Mutations in a helical minibinder against a Gemmataceae carboxypeptidase regulatory-like domain

The surface covered by the binder was a patch of β-strands bearing aromatic and basic side chains, bordered by loops and short helical segments. It belonged to a carboxypeptidase regulatory-like domain-containing protein from Gemmataceae, of which the sequence may represent one domain.

The target sequence was: MANFKFPRRFLRGFLGLALVFTGTACSQDSRTPVYPVQGELRYRGKPVAGAWVVFHATQGDRLRALKPFGKTDASGAFQLRTYEGTDGAPAAEYAVTVTWPGPIPKGDPDATEGPDQFRGRYADPTQSKWKVRIEPGENRLPRMDLESADRPG

The starting design, a three-helix minibinder of 91 residues, was: SEERRKRILKILKIVMDRLANAYVLLEMGGFGGNLKRLLRDYIKDVDEIVEEAEKKAKDEEEYLEIIEEIIENAKSFLEMVEEEIERQKKQ

Here is the predicted structure of the unmutated complex.
């Protein structure tokens, strides 16, 4: 039996994934201000390339629905987007989650990516050790070393 | 106004339905489970916050402003999902 149900049925039998925002009617004046955010991920001394990074506001009911996100490049660097481009994130405190797809498994011909190489270790915002404060202005975050290269200590 | 409320909530439904459709496409196509879980969690979190805003906003204006912000973030998130689906198709 399916293990998860959406809390509310937004789900339809729609099959076409047409892109596209047509011009939206939303007021640009309603946006919470955002500020540029740059960061870099390493794991055991190596860049974490191709990982999904999501920032989860720890306070503010309104801000918790805004999920600033990014994807790391080959050097492990990322820039956040909230509304468009690399516009950054609202000024707030965040818990950071990371999911790192691995190589496509040989025994699964249908897979288009491998499982999370962290096995969920960094994917739960309530368990995140990475608290980051974003402030007005440019935010160049300290490099996040998820686990040092020195495994014994 | 009632007309503005109806329009904004209709747009929210359209965007959330498209996120849900992207989830179904990920499941049907066997695309990456990481992106699928990320999308599922996003949809769930937004649904909960919309319910909270309905209860906690001081007035309709504040409620609709919150919904408009969610719409903009959701549109951006949907773009990222669609780009990733296209990238995975090329593997």
């Amino acid at each position: 039996m399916a293990n998860f149900k959406f809390p509310r049925r937004f789900l339809r039998g729609f099959l076409g994934l047409a892109l596209v925002f047509t011009g939206t009617a939303c007021s640009q004046d309603s946006r919470t201000p955002v500020y540029p955010v740059q960061g870099e991920l390493r794991y055991r001394g190596k860049p974490v390339a191709g990982a999904w990074v999501v920032f989860h506001a720890t306070q503010g009911d309104r801000l918790r629905a805004l999920k600033p996100f990014g994807k790391t490049d080959a050097s492990g660097a990322f820039q956040l987007r909230t509304y468009e481009g690399t516009d950054g994130a609202p000024a707030a405190e965040y818990a950071v989650t990371v999911t790192w797809p691995g190589p496509i498994p040989k025994g699964d011909p249908d897979a288009t990516e491998g499982p999370d190489q962290f096995r969920g270790r960094y994917a739960d915002p309530t368990q995140s050790k990475w608290k980051v404060r974003i402030e007005p202005g440019e935010n160049r975050l300290p490099r996040m070393d998820l686990e040092s290269a020195d495994r014994p200590g | 106004s009632e007309e503005r409320r109806k329009r904004i909530l209709k747009i929210l439904k359209i965007v959330m339905d498209r996120l849900a459709n992207a989830y179904v496409l990920l499941e049907m196509g066997g695309f990456g489970g990481n992106l699928k879980r990320l999308l599922r969690d996003y949809i769930k979190d937004v649904d909960e916050i919309v319910e909270e805003a309905e209860k906690k906003a001081k007035d309709e204006e504040e409620y609709l402003e919150i919904i408009e912000e969610i719409i903009e973030n959701a549109k951006s998130f949907l773009e990222m999902v669609e780009e990733e689906i296209e990238r995975q198709k090329k593997q």

Every structure and outcome below reflects a computed view of the interface, and none was measured in a laboratory. Each round applied one or more mutations to the incumbent, the best design up to that point, and compared the variant with it.

Round 1 changed F to L at position 77, and the predicted verdict was a greatly impaired binder. Both side chains, in the binder's third helix, lay against target F69, but several contacts elsewhere were lost, including hydrogen bonds to target T112 and D116. Leucine probably replaced the broad face of an aromatic ring poorly.

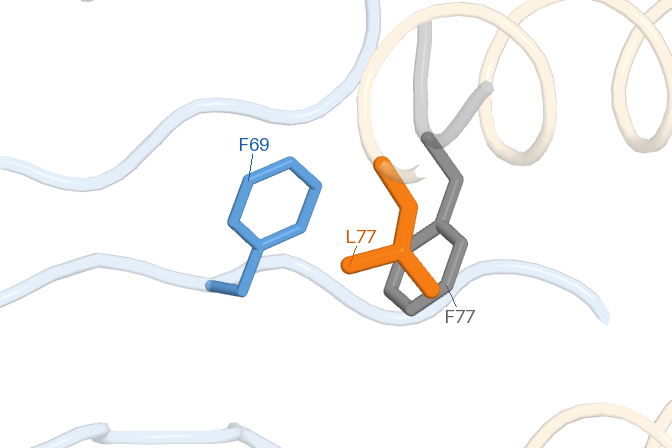
F to L at position 77 beside target F69, with the old side chain in gray, the new one in orange and target residues in blue. The close-ups each come from a single predicted structure, whose polar contacts are dashed; some don't hold up in repeat predictions, and the text doesn't count them.

When N to H at position 73 was introduced in round 2, predicted binding held roughly steady. This third-helix asparagine had hydrogen-bonded to the backbone of target K67 and T82. Histidine kept the K67 bond and exchanged the other for one to A65, suggesting that another polar side chain could do similar work. The starting design remained the incumbent.

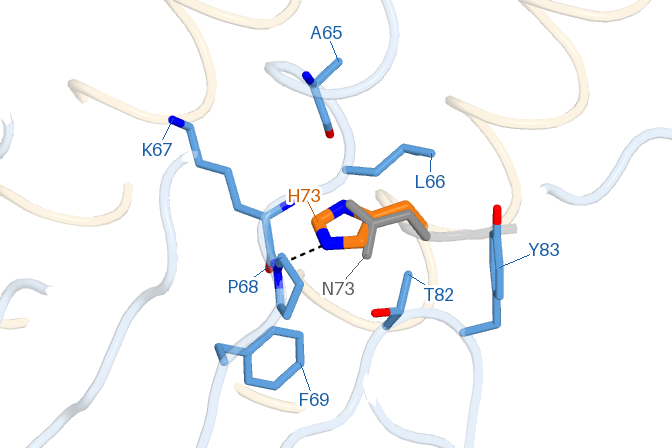
N to H at position 73, with target A65, K67 and T82.

The mutation of round 3, E to D at position 72, was an upgrade to predicted binding and became the incumbent. The shorter third-helix acid kept the salt bridge to target R31 and the contact with Y83, but no longer reached C26. The binder resettled and shed some contacts with the target's N-terminal stretch, so the contacts offered no clear reason for the gain.

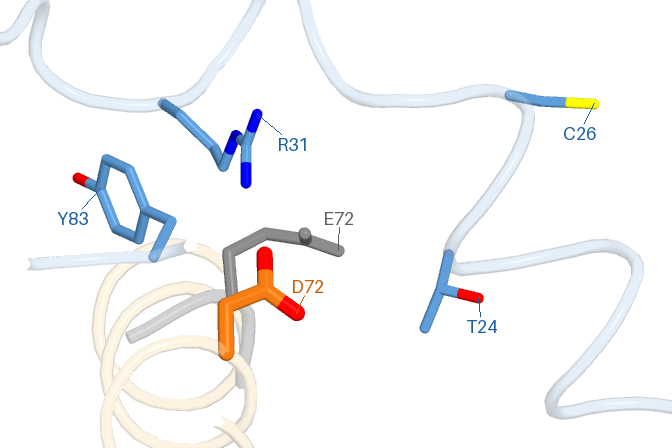
E to D at position 72, with target C26, R31 and Y83.

Round 4 examined L to W at position 38, and the result was a large predicted loss relative to the incumbent. Leucine in the second helix had rested on target W52, whereas the variant could not be placed reliably on the target. An indole may have been too bulky for this site.

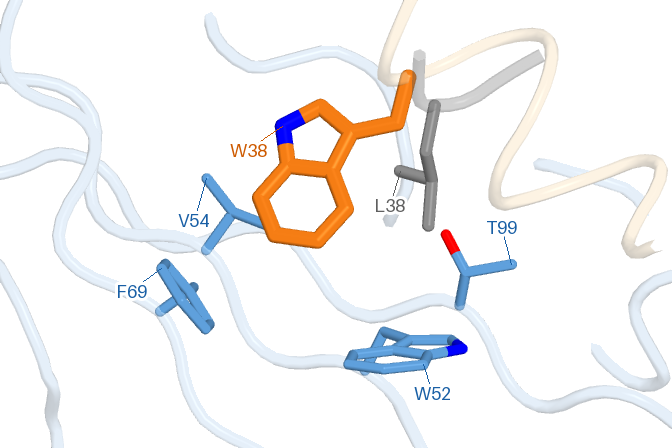
L to W at position 38, with target W52, V54, F69 and T99.

With N to P at position 73, in round 5, the design was predicted to bind far more loosely. Proline touched target L66 and Y83 in an altered pose, but the hydrogen bonds to the K67 and T82 backbone were gone. Unlike asparagine and histidine, it cannot donate such bonds, and it may also have distorted the helix.

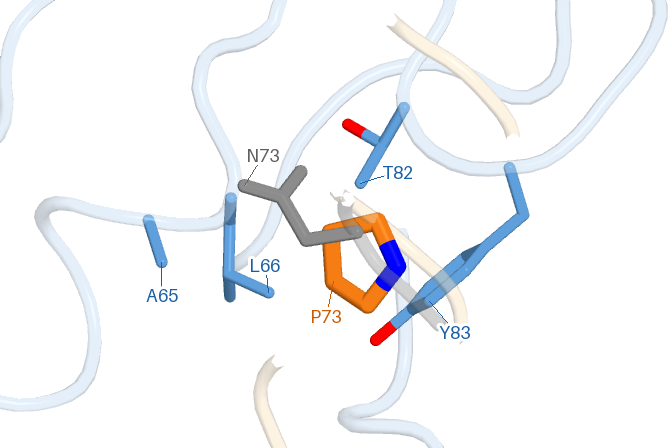
N to P at position 73, with target L66, T82 and Y83, the old binder being laid onto the new pose.

Round 6 combined R to Y at position 18, E to Y at position 52 and E to K at position 69, and the modelled binder was judged severely impaired. In the first helix, Y18 found a contact with target L17. In the second, Y52 leaned on target D61 but gave up a salt bridge to R64. In the third, K69 kept a hydrogen bond to target T32 but lost the salt bridge to R62. Reversing a charge near target arginines was plausibly costly, although no mutation was isolated.

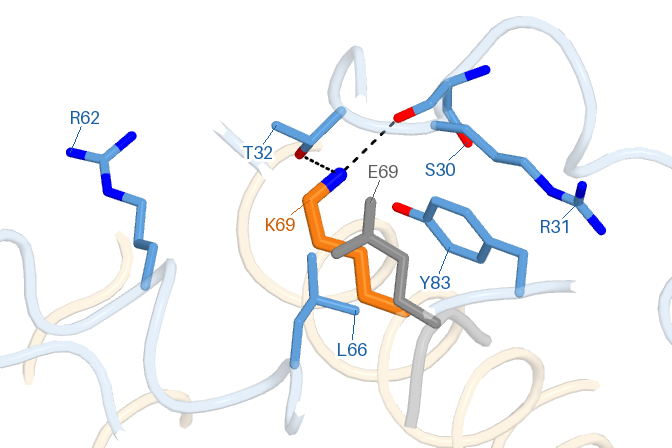
E to K at position 69, with target R31, T32 and R62.

When round 7 introduced L to S at position 35, E to D at position 65 and S to R at position 76, predicted binding declined steeply. In the incumbent, L35 had touched target W52, E65 had paired with target R62, and S76 had hydrogen-bonded to target R81 and Y83. No dependable arrangement emerged for the variant. Lost hydrophobic contact, a shortened acid or an arginine crowded against R81 could each have contributed.

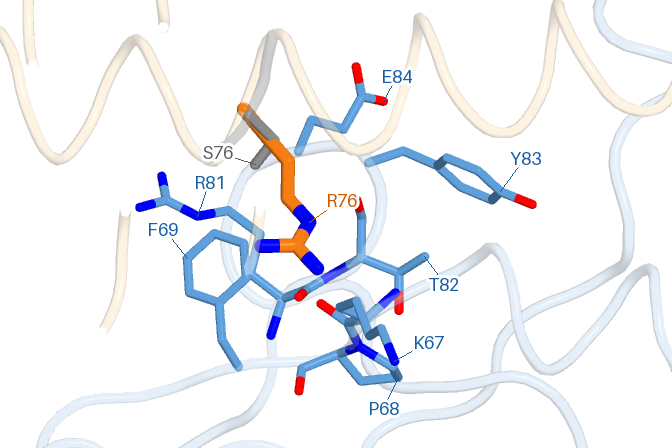
S to R at position 76, with target F69, R81 and Y83, the variant being laid onto the earlier design's pose.

In round 8, L to F at position 38, N to V at position 73 and R to M at position 87 amounted to a major downgrade in predicted binding. The binder's position was again uncertain. The set enlarged the side chain facing target W52, removed the donor to the K67 and T82 backbone, and took away a positive charge near K71. The first two changes echoed rounds 4 and 5, but their shares could not be separated.

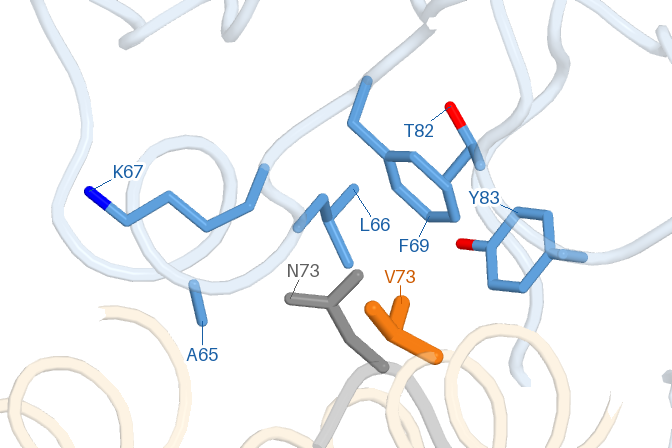
N to V at position 73, with target L66, K67 and T82.

Round 9 examined E to L at position 84 and returned a large predicted loss. This third-helix glutamate had lain against target W52 and formed a salt bridge with K71, despite the like charge of E113 nearby. Leucine lost the bridge and only grazed W52 as the binder moved, so added hydrophobicity apparently offered no substitute.

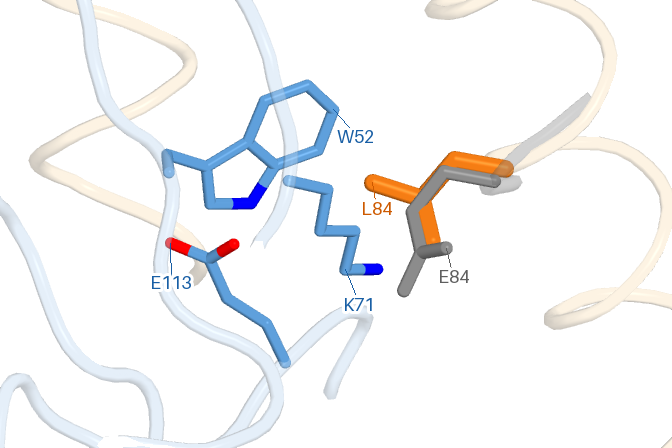
E to L at position 84, with target W52, K71 and E113.

Carrying G to A at position 32, E to D at position 86 and Q to D at position 88, the round 10 variant was expected to bind more loosely. The binder's loop glycine had made a backbone hydrogen bond to target T112, whereas alanine rested on E113 and G114 in a changed pose. D88 lost glutamine's hydrogen bonds to target T112 and E113, and position 86 had no lasting contact in either form. Weaker bonding to this target loop may have explained the decline.

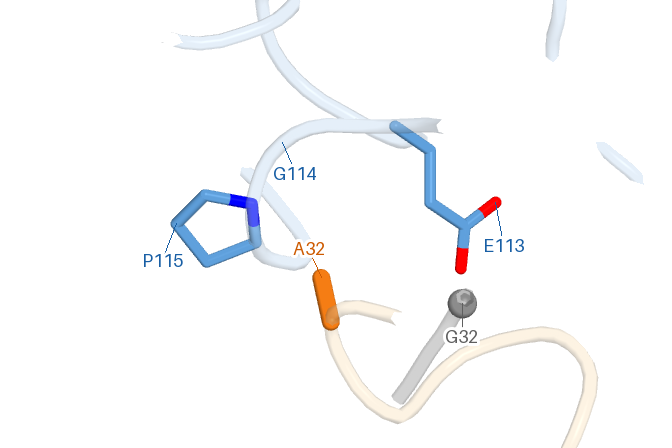
G to A at position 32, with target E113, G114 and P115, the old binder being laid onto the new pose.

For E to Q at position 84, in round 11, the computed verdict was a greatly impaired binder. Glutamine preserved the contact with target W52 and hydrogen-bonded to K71, although the binder shifted. Because the two side chains are nearly the same shape, this result and that of round 9 pointed to the negative charge as the important property.

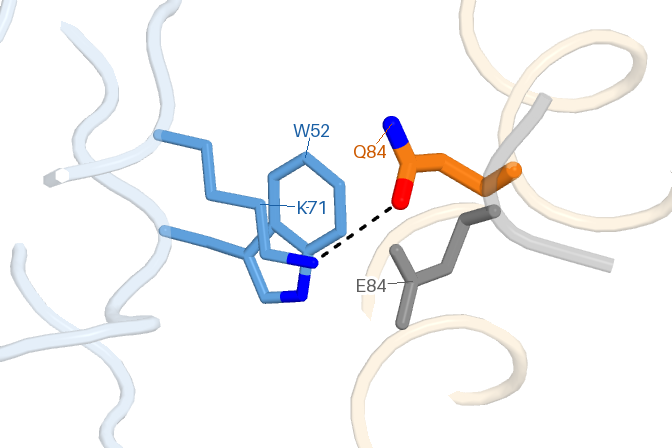
E to Q at position 84, with target W52 and K71.

When K to H at position 56 was introduced in round 12, predicted binding was essentially unchanged, and the incumbent stayed. The second-helix lysine had formed a salt bridge with target D61, which histidine only brushed. That ion pair therefore seemed to contribute little.

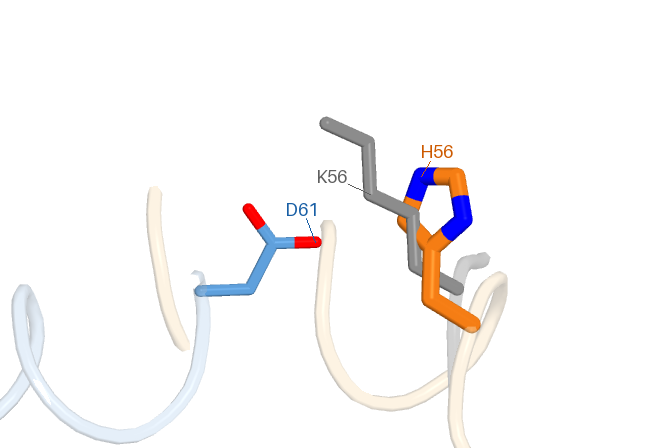
K to H at position 56, beside target D61.

Round 13 brought K to L at position 75, F to H at position 77 and E to A at position 82, together a downgrade to predicted binding. Positions 75 and 82 made no persistent target contact before or after. H77 retained target F69 and added K67, but the binder moved and its N73 traded the bond to the K67 backbone for one to L66. The more polar ring was a plausible, though unisolated, cause.

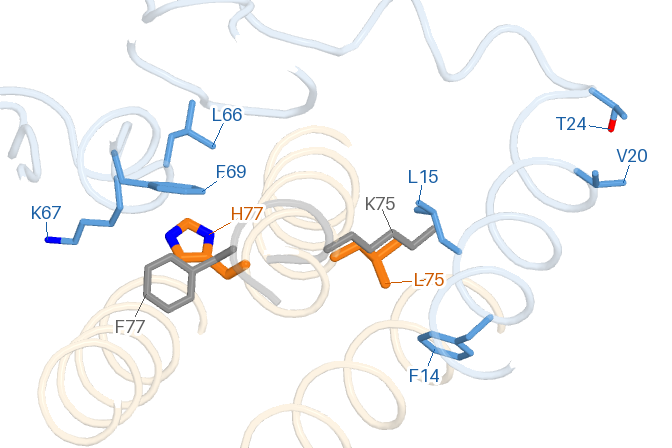
F to H at position 77 and K to L at position 75, with target residues including K67 and F69.

Round 14 examined R to K at position 87, and the result was a predicted loss. Both third-helix residues placed a positive charge near target K71. The pose changed, but the contacts did not explain why lysine fared worse.

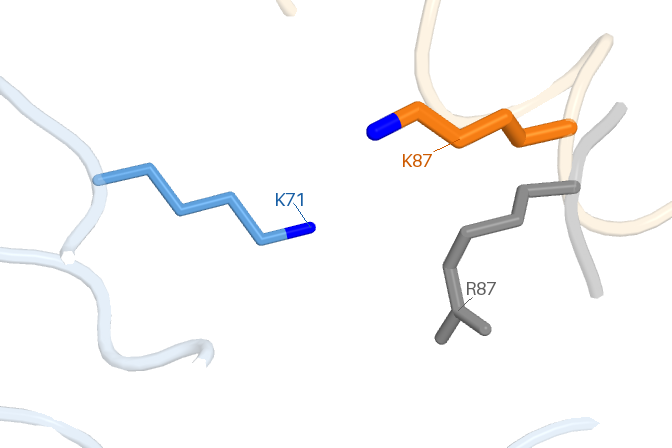
R to K at position 87, beside target K71.

With N to A at position 21, in round 15, the design was predicted to bind more tightly and became the incumbent. The first-helix asparagine had only skimmed target F6, while alanine lay against F14 in an adjusted pose. A small nonpolar group may have suited this hydrophobic stretch better, and alanine also favors helix formation.

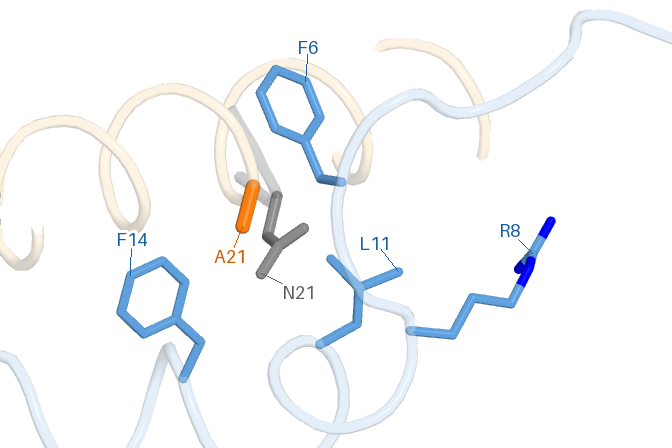
N to A at position 21, with target F6 and F14.

Round 16 combined E to L at position 65, I to L at position 66 and S to A at position 76, and the predicted verdict was an improved binder, the new incumbent. All three lay in the third helix. L65 gave up a salt bridge to target R62, L66 stayed against that arginine, and A76 sat against target F69 and R81 without serine's hydrogen bond. Binder Q88 also gained a further contact with target E113. Better helix propensity or nonpolar fit may have helped, but no single mutation could be credited.

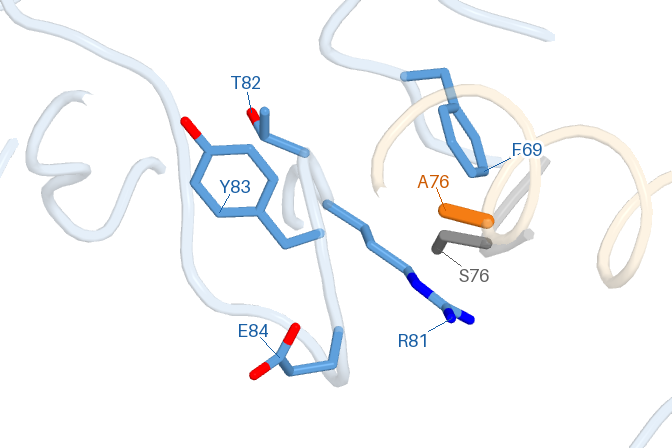
S to A at position 76, with target F69, R81 and Y83.

When round 17 introduced R to N at position 18, E to D at position 82 and E to S at position 84, predicted binding fell sharply. The first two positions, previously without stable contacts, came marginally within reach of target F14 and L15, respectively, as the binder moved. S84 still touched target W52 but lost the K71 salt bridge, a likely contributor given rounds 9 and 11.

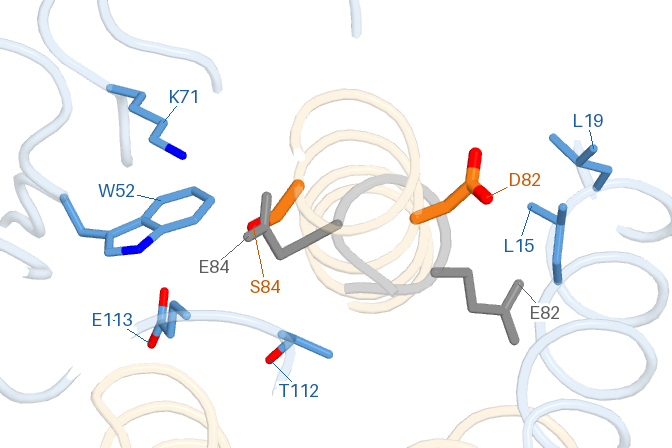
E to S at position 84 and E to D at position 82, with target L15, W52 and K71.

In round 18, K to H at position 56, now on the updated incumbent, was about neutral for predicted binding and was not kept. The pose moved, and the salt bridge to target D61 again dwindled to a slight contact, supporting the inference that it was dispensable.

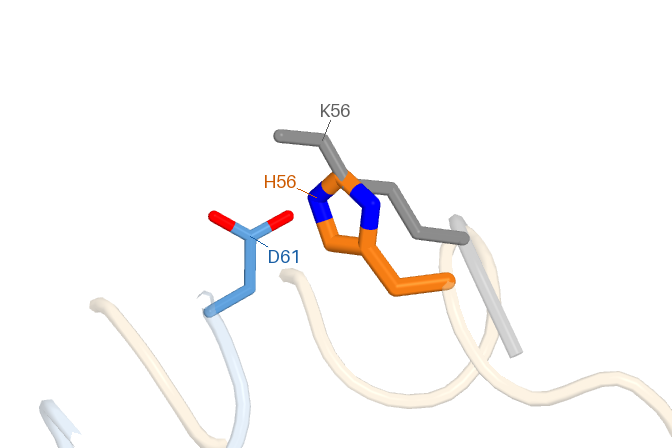
K to H at position 56, beside target D61.

The best design overall was thus that of round 16, carrying A21, L65, L66, D72 and A76. Its modelled interface was confident, and it was predicted to bind far better than the starting design.

Its sequence was: SEERRKRILKILKIVMDRLAAAYVLLEMGGFGGNLKRLLRDYIKDVDEIVEEAEKKAKDEEEYLLLIEEIIDNAKAFLEMVEEEIERQKKQ

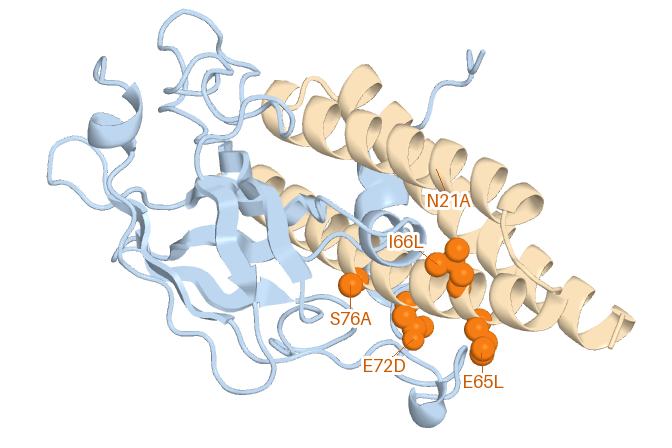
The whole final complex, with the target in pale blue, the binder in pale orange and the side chains that differ from the start as orange spheres.

Taken together, the predictions favored an interface carried by the binder's second and third helices. Target W52 and F69 were covered by binder L38, F77 and M80, with leucine preferred to tryptophan at 38 and phenylalanine to leucine at 77. Acids faced the basic residues: binder E84 paired with target K71, D72 with R31, E69 with R62, D45 with K67 and E79 with R81, the last two untested by mutation. Position 73 appeared to need a hydrogen-bond donor, asparagine or histidine, for the target backbone around K67. Binder N34 and Q88 bonded to the target loop from T112 to D116.

The predictions also favored alanine at 21 and arginine over lysine at 87, accepted alanine at 76 together with leucines at 65 and 66, and were indifferent between lysine and histidine at 56. They argued most clearly against neutralizing position 84, placing tryptophan at 38, leucine at 77 or proline at 73. On the weaker evidence of combined mutations, they also disfavored a positive charge at 69 or 76 and the loss of hydrogen bonds from positions 32 and 88.